# Mutating a minibinder against a sigma factor-like helix-turn-helix DNA-binding protein

Target, sigma factor-like helix-turn-helix DNA-binding protein: MDDHGPGAYAEFEAFVAGAAGRLLHVAVLLTAEPETEPPAARRLLADALARTYANWRRVRGDDPYDHTRRELCDAFARTGWRHHGGRGLLARLGPLERLVLVLRVYEGVAEEVTAAQLGLPVERVRVLCNRAVAAMRSREAA

Starting binder: MSDEEVESNDPEEVLAAAILIRLDAMENGPSEEKLERIRRLMKKVQGDPVVEEYLKRLLEQFEQ

In silico complex, binder last:
Amino acid sequence: MDDHGPGAYAEFEAFVAGAAGRLLHVAVLLTAEPETEPPAARRLLADALARTYANWRRVRGDDPYDHTRRELCDAFARTGWRHHGGRGLLARLGPLERLVLVLRVYEGVAEEVTAAQLGLPVERVRVLCNRAVAAMRSREAA
Amino acid sequence: MSDEEVESNDPEEVLAAAILIRLDAMENGPSEEKLERIRRLMKKVQGDPVVEEYLKRLLEQFEQ
Repeated sequence: MDDHGPGAYAEFEAFVAGAAGRLLHVAVLLTAEPETEPPAARRLLADALARTYANWRRVRGDDPYDHTRRELCDAFARTGWRHHGGRGLLARLGPLERLVLVLRVYEGVAEEVTAAQLGLPVERVRVLCNRAVAAMRSREAA
Repeated sequence: MSDEEVESNDPEEVLAAAILIRLDAMENGPSEEKLERIRRLMKKVQGDPVVEEYLKRLLEQFEQ
């Protein structure tokens, strides 16, 4: 029932202080919002952090950053088709292309791990990543 | 509106709302509006010691 001791808040707070900036940027890339006002990205991160804290006893001893990133990406995948109209960096990519690009390129997650997390064949992850990179290079050349 | 009141008593949703306030304060600083929002969340949570402790500690931190 009570998985948390008196020190859990302090440990979690230290994790948030060190990780929230990068994880918010991950969320902003996914939602394709402007960095100055990303309400969907903030909500996505807050929800992921709530799940991490609810499981803190288990998560604290493993990899809280990885766990929170997985929660954040999973939540985006379930609702990503409803987030439209962004003007952010990755706005021209589809939501699945954003997920793959962010995990593979921005976060450096291995191709096989990305595939397992997203429930996709590795070949599909490779194709999506290549498409996303090509689309971004096209924008840069213009 | 009335549909949000039903969901707002969910401990996980209350915890997420509290964390959202914490994240906003990291970017924009504390405010009386944020303190009031924390106090409203405290009134909503019942019988969940994890969420109650988080809110208590967050309120103490904001008041410091």

Every structure and binding effect described here is a computational prediction rather than a measurement.

## L15→K

If the binder adopts L15→K, is the mutation worth keeping?

Prediction: No, binding declines, and the starting design remains the current lead.

L15, in the binder's first helix, rests against target A50 and Y53. With lysine there, the binder cannot be placed reliably on the target. A charged side chain probably suits this methyl group and aromatic ring poorly.

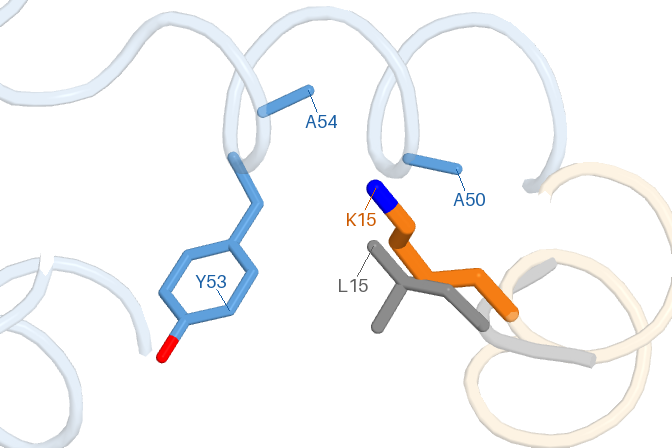
L15→K, with the old side chain in gray, the new one in orange, and target A50, Y53 and A54 in blue. Each close-up shows one of several predicted models, with close polar atoms joined by dashes; some don't hold up in repeat predictions, and the text doesn't count them.

## A16→S

What does A16→S do to binding?

Prediction: It greatly enhances binding, and this mutant becomes the current lead.

In helix 1, alanine simply lies against target D47. Serine adds a hydroxyl that hydrogen-bonds to both the side chain and the backbone of D47. The gain likely comes from satisfying these polar groups with very little added bulk.

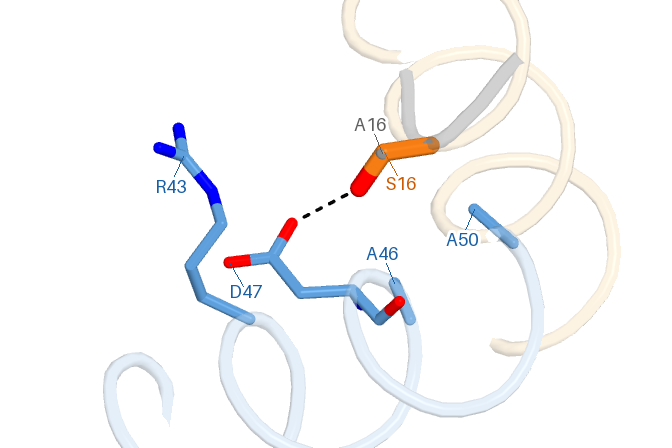
A16→S beside target R43, A46, D47 and A50.

## S16→A and Q61→F

Would S16→A together with Q61→F make binding worse or better?

Prediction: Far worse, so neither is kept.

Alanine gives up the hydrogen bonds to target D47. In helix 3, phenylalanine only grazes target Y9, to which glutamine hydrogen-bonds. Binder M26 also loses contact with target A20. Undoing the helpful serine could explain much of the drop, so the cost of F61 itself is unclear.

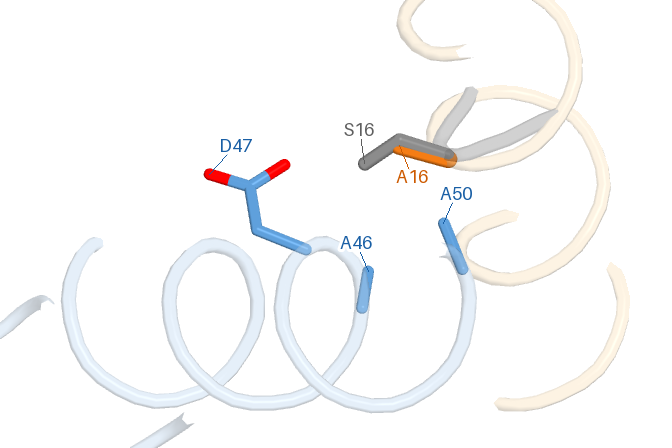
S16→A beside target A46, D47 and A50.

## I19→F

Is the I19→F mutant worse at binding than the current lead?

Prediction: Yes, much worse, and I19 stays.

From helix 1, isoleucine nestles among target F12, A46, L49 and A50. Phenylalanine keeps these partners and adds target Y53, while binder Y54 gains a hydrogen bond to target E13. However, binder S16 loses its bond to the D47 backbone, and binder L23 and Y54 part from target L49 and F12, respectively. The ring seems too bulky to fit without disturbing its neighbours.

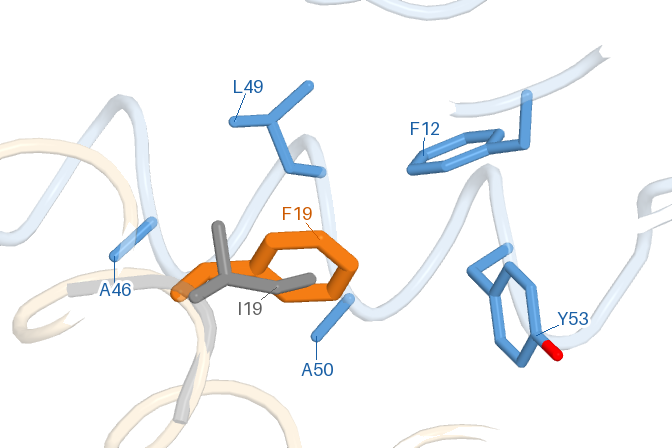
I19→F among target F12, A46, L49, A50 and Y53.

## R57→Y

Suppose R57→Y is introduced into the binder. What happens to binding?

Prediction: It weakens sharply, and the mutation is dropped.

R57, in helix 3, lies against target P6 and Y9. Tyrosine keeps Y9 but trades P6 for E13, and binder Q61 loses its hydrogen bond to Y9. The rigid ring may upset an arrangement that the flexible arginine allows.

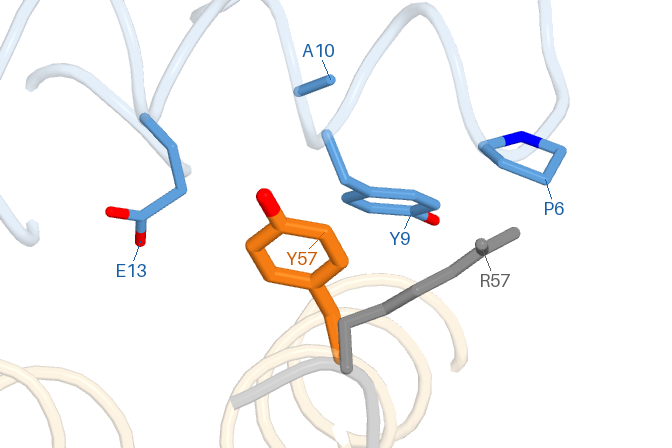
R57→Y near target P6, Y9, A10 and E13.

## Y54→V

What verdict does Y54→V earn for binding?

Prediction: Strongly unfavourable; binding falls, and Y54 stays.

This helix 3 tyrosine meets three aromatic target residues, Y9, F12 and Y53. The valine mutant yields no dependable model of the complex. Valine is hydrophobic, but probably too short to span this cluster of rings.

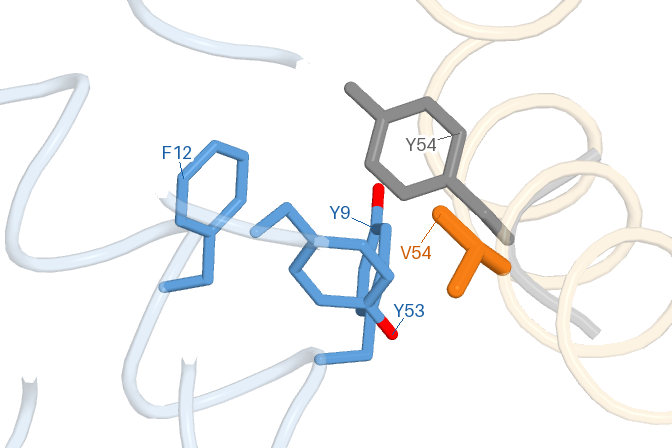
Y54→V overlaid on the earlier design's pose, with target Y9, F12 and Y53.

## L23→A and M26→F

If L23→A and M26→F are adopted together, are they worth keeping?

Prediction: No, binding declines steeply.

In the current lead, these helix 1 residues cover nonpolar surface: L23 touches target L45, A46 and L49, and M26 touches target A20. The mutant's position on the target is uncertain. Alanine may leave a hollow and phenylalanine may crowd its site, but their effects cannot be separated here.

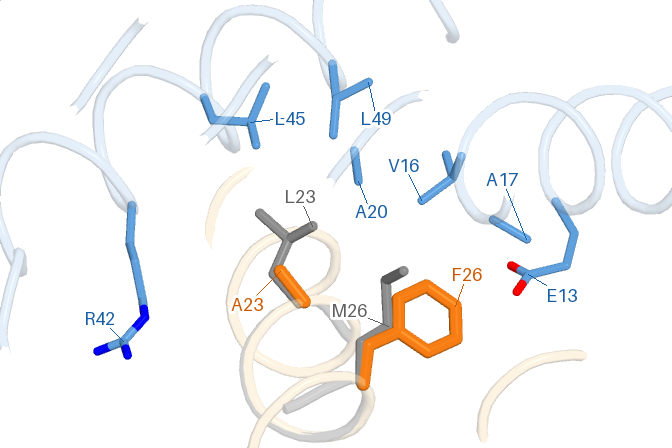
L23→A and M26→F overlaid on the earlier design's pose, near target V16, A20, L45 and L49.

## L15→D and L23→A

How does pairing L15→D with L23→A affect binding?

Prediction: It severely impairs binding, and the current lead stands.

Helix 1 loses two leucines, one facing target A50 and Y53, the other facing L45, A46 and L49. No reliable bound arrangement emerges. Putting a charge on one hydrophobic patch while uncovering another is a plausible cause, though each mutation's share is unknown.

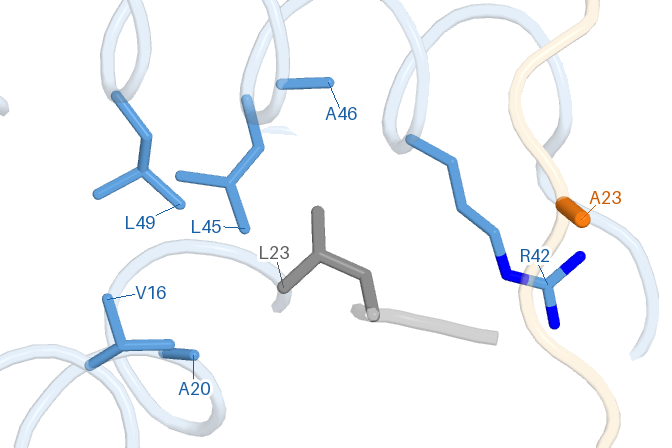
L23→A overlaid on the earlier design's pose, near target L45, A46 and L49.

## E12→D and L15→A

Would the binder do worse or better with E12→D and L15→A?

Prediction: Much worse, so both are discarded.

Both mutations shorten helix 1 side chains. E12 forms a salt bridge with target R51, whereas aspartate, despite its matching charge, merely brushes A50. Alanine at 15 loses target Y53 and scarcely reaches A50. Insufficient reach at either or both positions probably explains the decline.

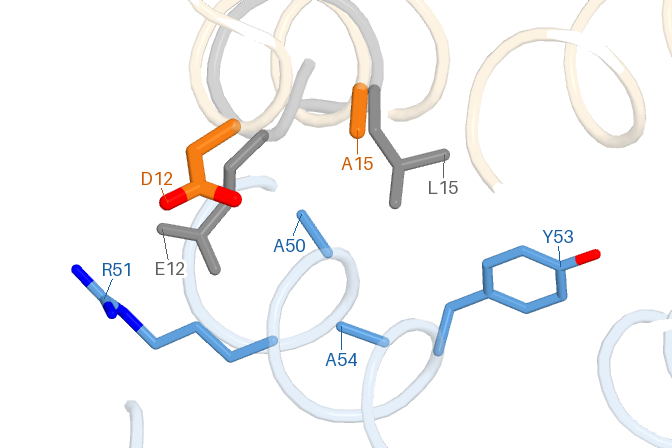
L15→A and E12→D with target A50, R51, Y53 and A54.

## E12→M

Does the E12→M mutant bind worse than the current lead?

Prediction: No, it binds better and becomes the current lead, carrying M12 and S16.

Methionine gives up the salt bridge to target R51 and instead lies along A50, R51 and A54. Binder S16 also settles against target D47. A long nonpolar side chain apparently gains more from two alanines and the arginine's hydrocarbon stem than glutamate gains from pairing charges.

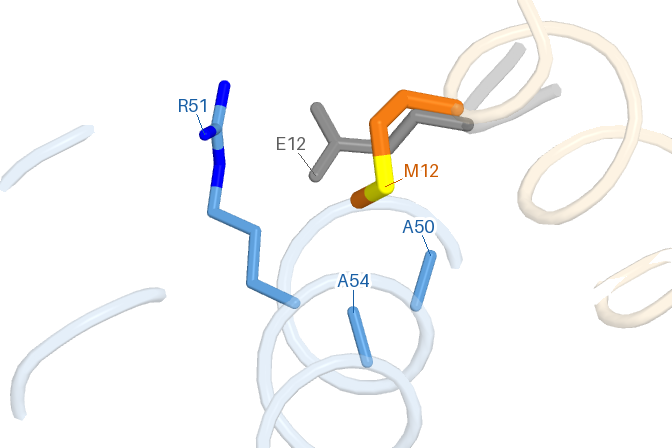
E12→M beside target A50, R51 and A54.

## L23→Y

Suppose the binder carries L23→Y. What becomes of binding?

Prediction: It weakens greatly, and L23 stays.

Tyrosine keeps leucine's contact with target L49 and reaches V16, but leaves L45 and A46. Nearby, binder I19 and R22 lose their packing against target F12 and E13, respectively, although binder Q61 gains some against Y9. The large, polar-tipped ring likely disturbs how helix 1 sits.

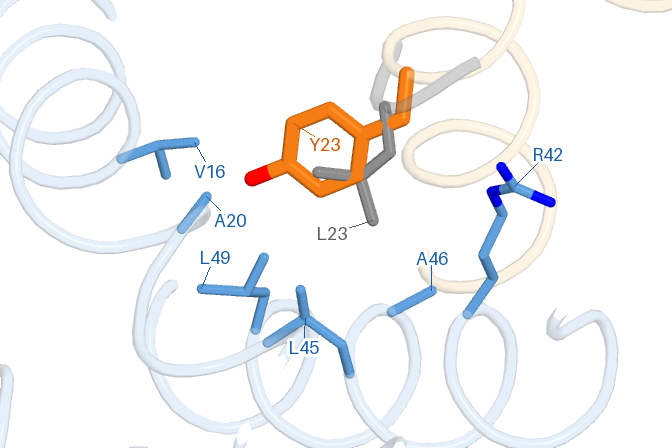
L23→Y among target V16, L45, A46 and L49.

## P30→V and R57→E

What is the verdict on P30→V combined with R57→E?

Prediction: Unfavourable; binding goes down, and the pair is set aside.

Binder position 30 lies in a loop, where neither proline nor valine touches the target consistently. Glutamate at 57 retains target Y9 but loses P6, while binder Q61 gains packing against Y9. The contacts do not settle whether the altered loop or the lost arginine is responsible.

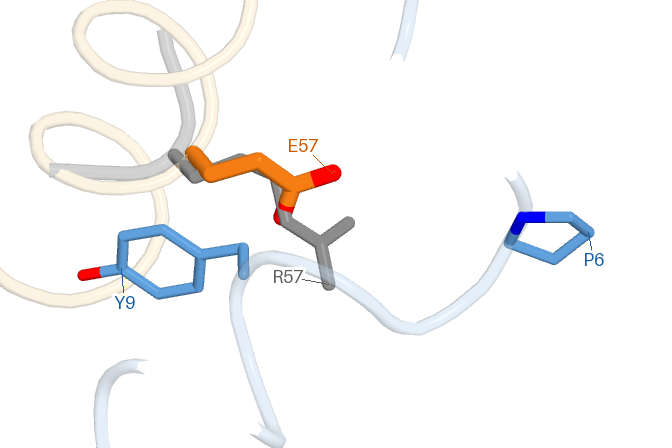
R57→E beside target P6 and Y9.

## V50→I and R57→E

If V50→I and R57→E are adopted, is the pair worth keeping?

Prediction: Yes, binding improves, and both join M12 and S16 in the current lead.

In helix 3, isoleucine meets target H4 and Y53 as valine does, and E57 again keeps Y9 without P6. Binder P49 now rests against target D2 and D3, though binder E53 comes close to the like-charged D3. Since R57→E also appears in the previous, weaker mutant, isoleucine's extra carbon may be what helps, but neither mutation is tested alone.

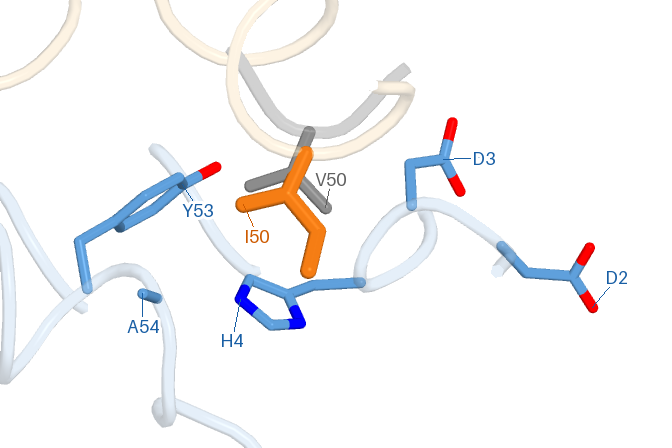
V50→I near target D2, D3, H4, Y53 and A54.

## Y54→E

What effect does Y54→E have on binding?

Prediction: It badly impairs binding, so Y54 is retained.

Glutamate replaces the ring facing target Y9, F12 and Y53 with a negative charge, and the complex can no longer be modelled with confidence. Together with the valine result, this suggests that the site needs a large, probably aromatic, side chain.

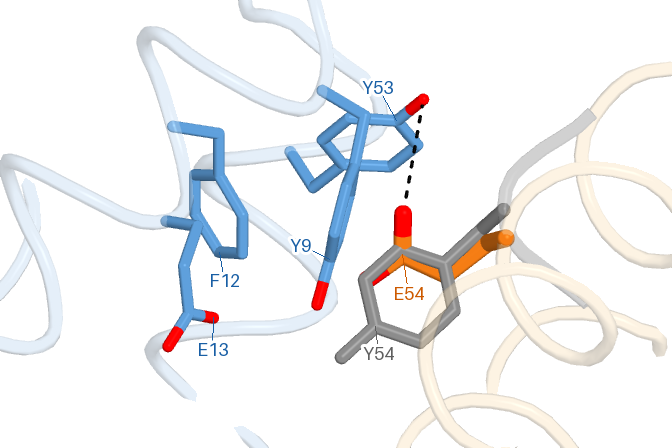
Y54→E overlaid on the earlier design's pose, with target Y9, F12, E13 and Y53.

## E53→Y

Hypothetically, would E53→Y make the binder worse or better?

Prediction: Worse, and E53 stays.

Despite its nearness to the charge of target D3, this helix 3 glutamate packs against D3 and hydrogen-bonds to target Y53 and the G5 backbone. The new tyrosine instead bonds to the backbone of target P6 and leans on Y9, while binder P49 loses D2 and D3. Those lost contacts appear to outweigh any relief from repulsion.

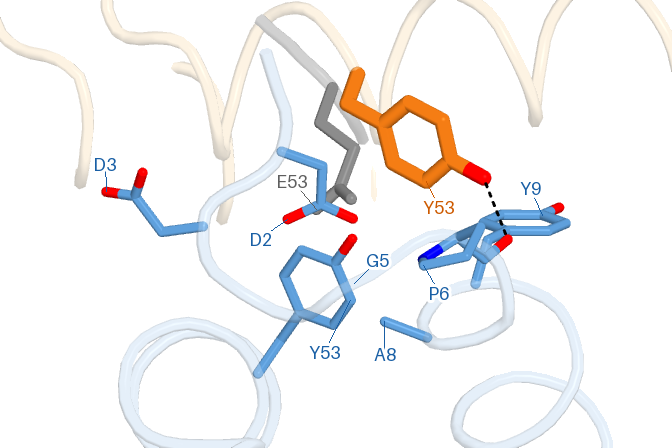
Binder E53→Y near target D3, G5, P6, Y9 and Y53.

## G47→M and Q61→N

Is the mutant with G47→M and Q61→N worse at binding than the current lead?

Prediction: Yes, far worse, and neither is carried forward.

Binder loop position 47 makes no lasting target contact before or after. Q61 hydrogen-bonds to and rests on target Y9, which the shorter asparagine hardly reaches. Binder M26 shifts from target V16 to A20, and binder P49 loses D3. Both the shorter reach and the loss of glycine's backbone freedom could contribute.

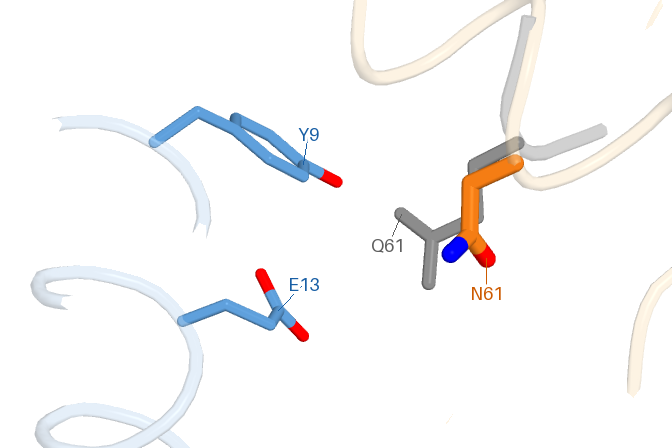
Q61→N near target Y9 and E13.

## The final design

The best design combines E12→M, A16→S, V50→I and R57→E. It is predicted to bind far better than the starting binder, and its interface is modelled with confidence.

Final binder: MSDEEVESNDPMEVLSAAILIRLDAMENGPSEEKLERIRRLMKKVQGDPIVEEYLKELLEQFEQ

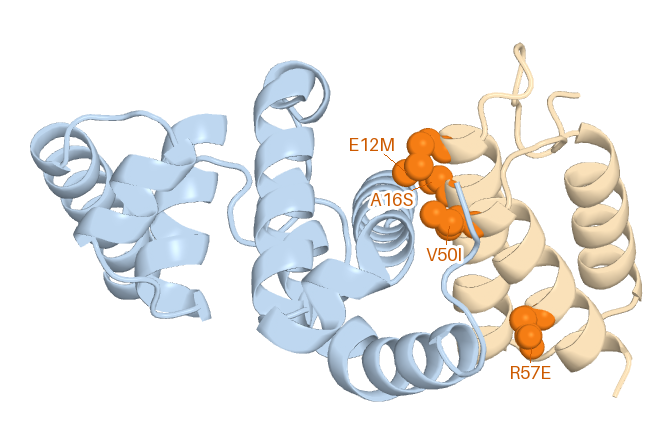
The final complex, with the target in pale blue, the binder in pale orange, and side chains that differ from the start as orange spheres.

## What this target wants from a binder

Along binder helix 1, the predictions favor a closely fitted nonpolar face: M12 against target A50, R51 and A54, L15 against A50 and Y53, and I19 and L23 on the patch around A46 and L49. Within that face, a small hydroxyl at position 16 pairs with target D47 and gives the largest predicted gain. Binder R22 and E27 form salt bridges with target E13 and R42, though their importance is untested.

Along helix 3, the predictions favor an aromatic Y54 among target Y9, F12 and Y53, a hydrogen-bonding glutamate at binder position 53, and I50 together with E57. Glutamine at 61 reaches target Y9 and looks worth keeping, although its replacements appear only in double mutants.

The predictions argue against charge at 15, bulky rings at 19 and 23, tyrosine at 53 or 57, and a small or acidic residue at 54. They favor modest changes that add packing or hydrogen bonds while leaving the rest of the interface in place.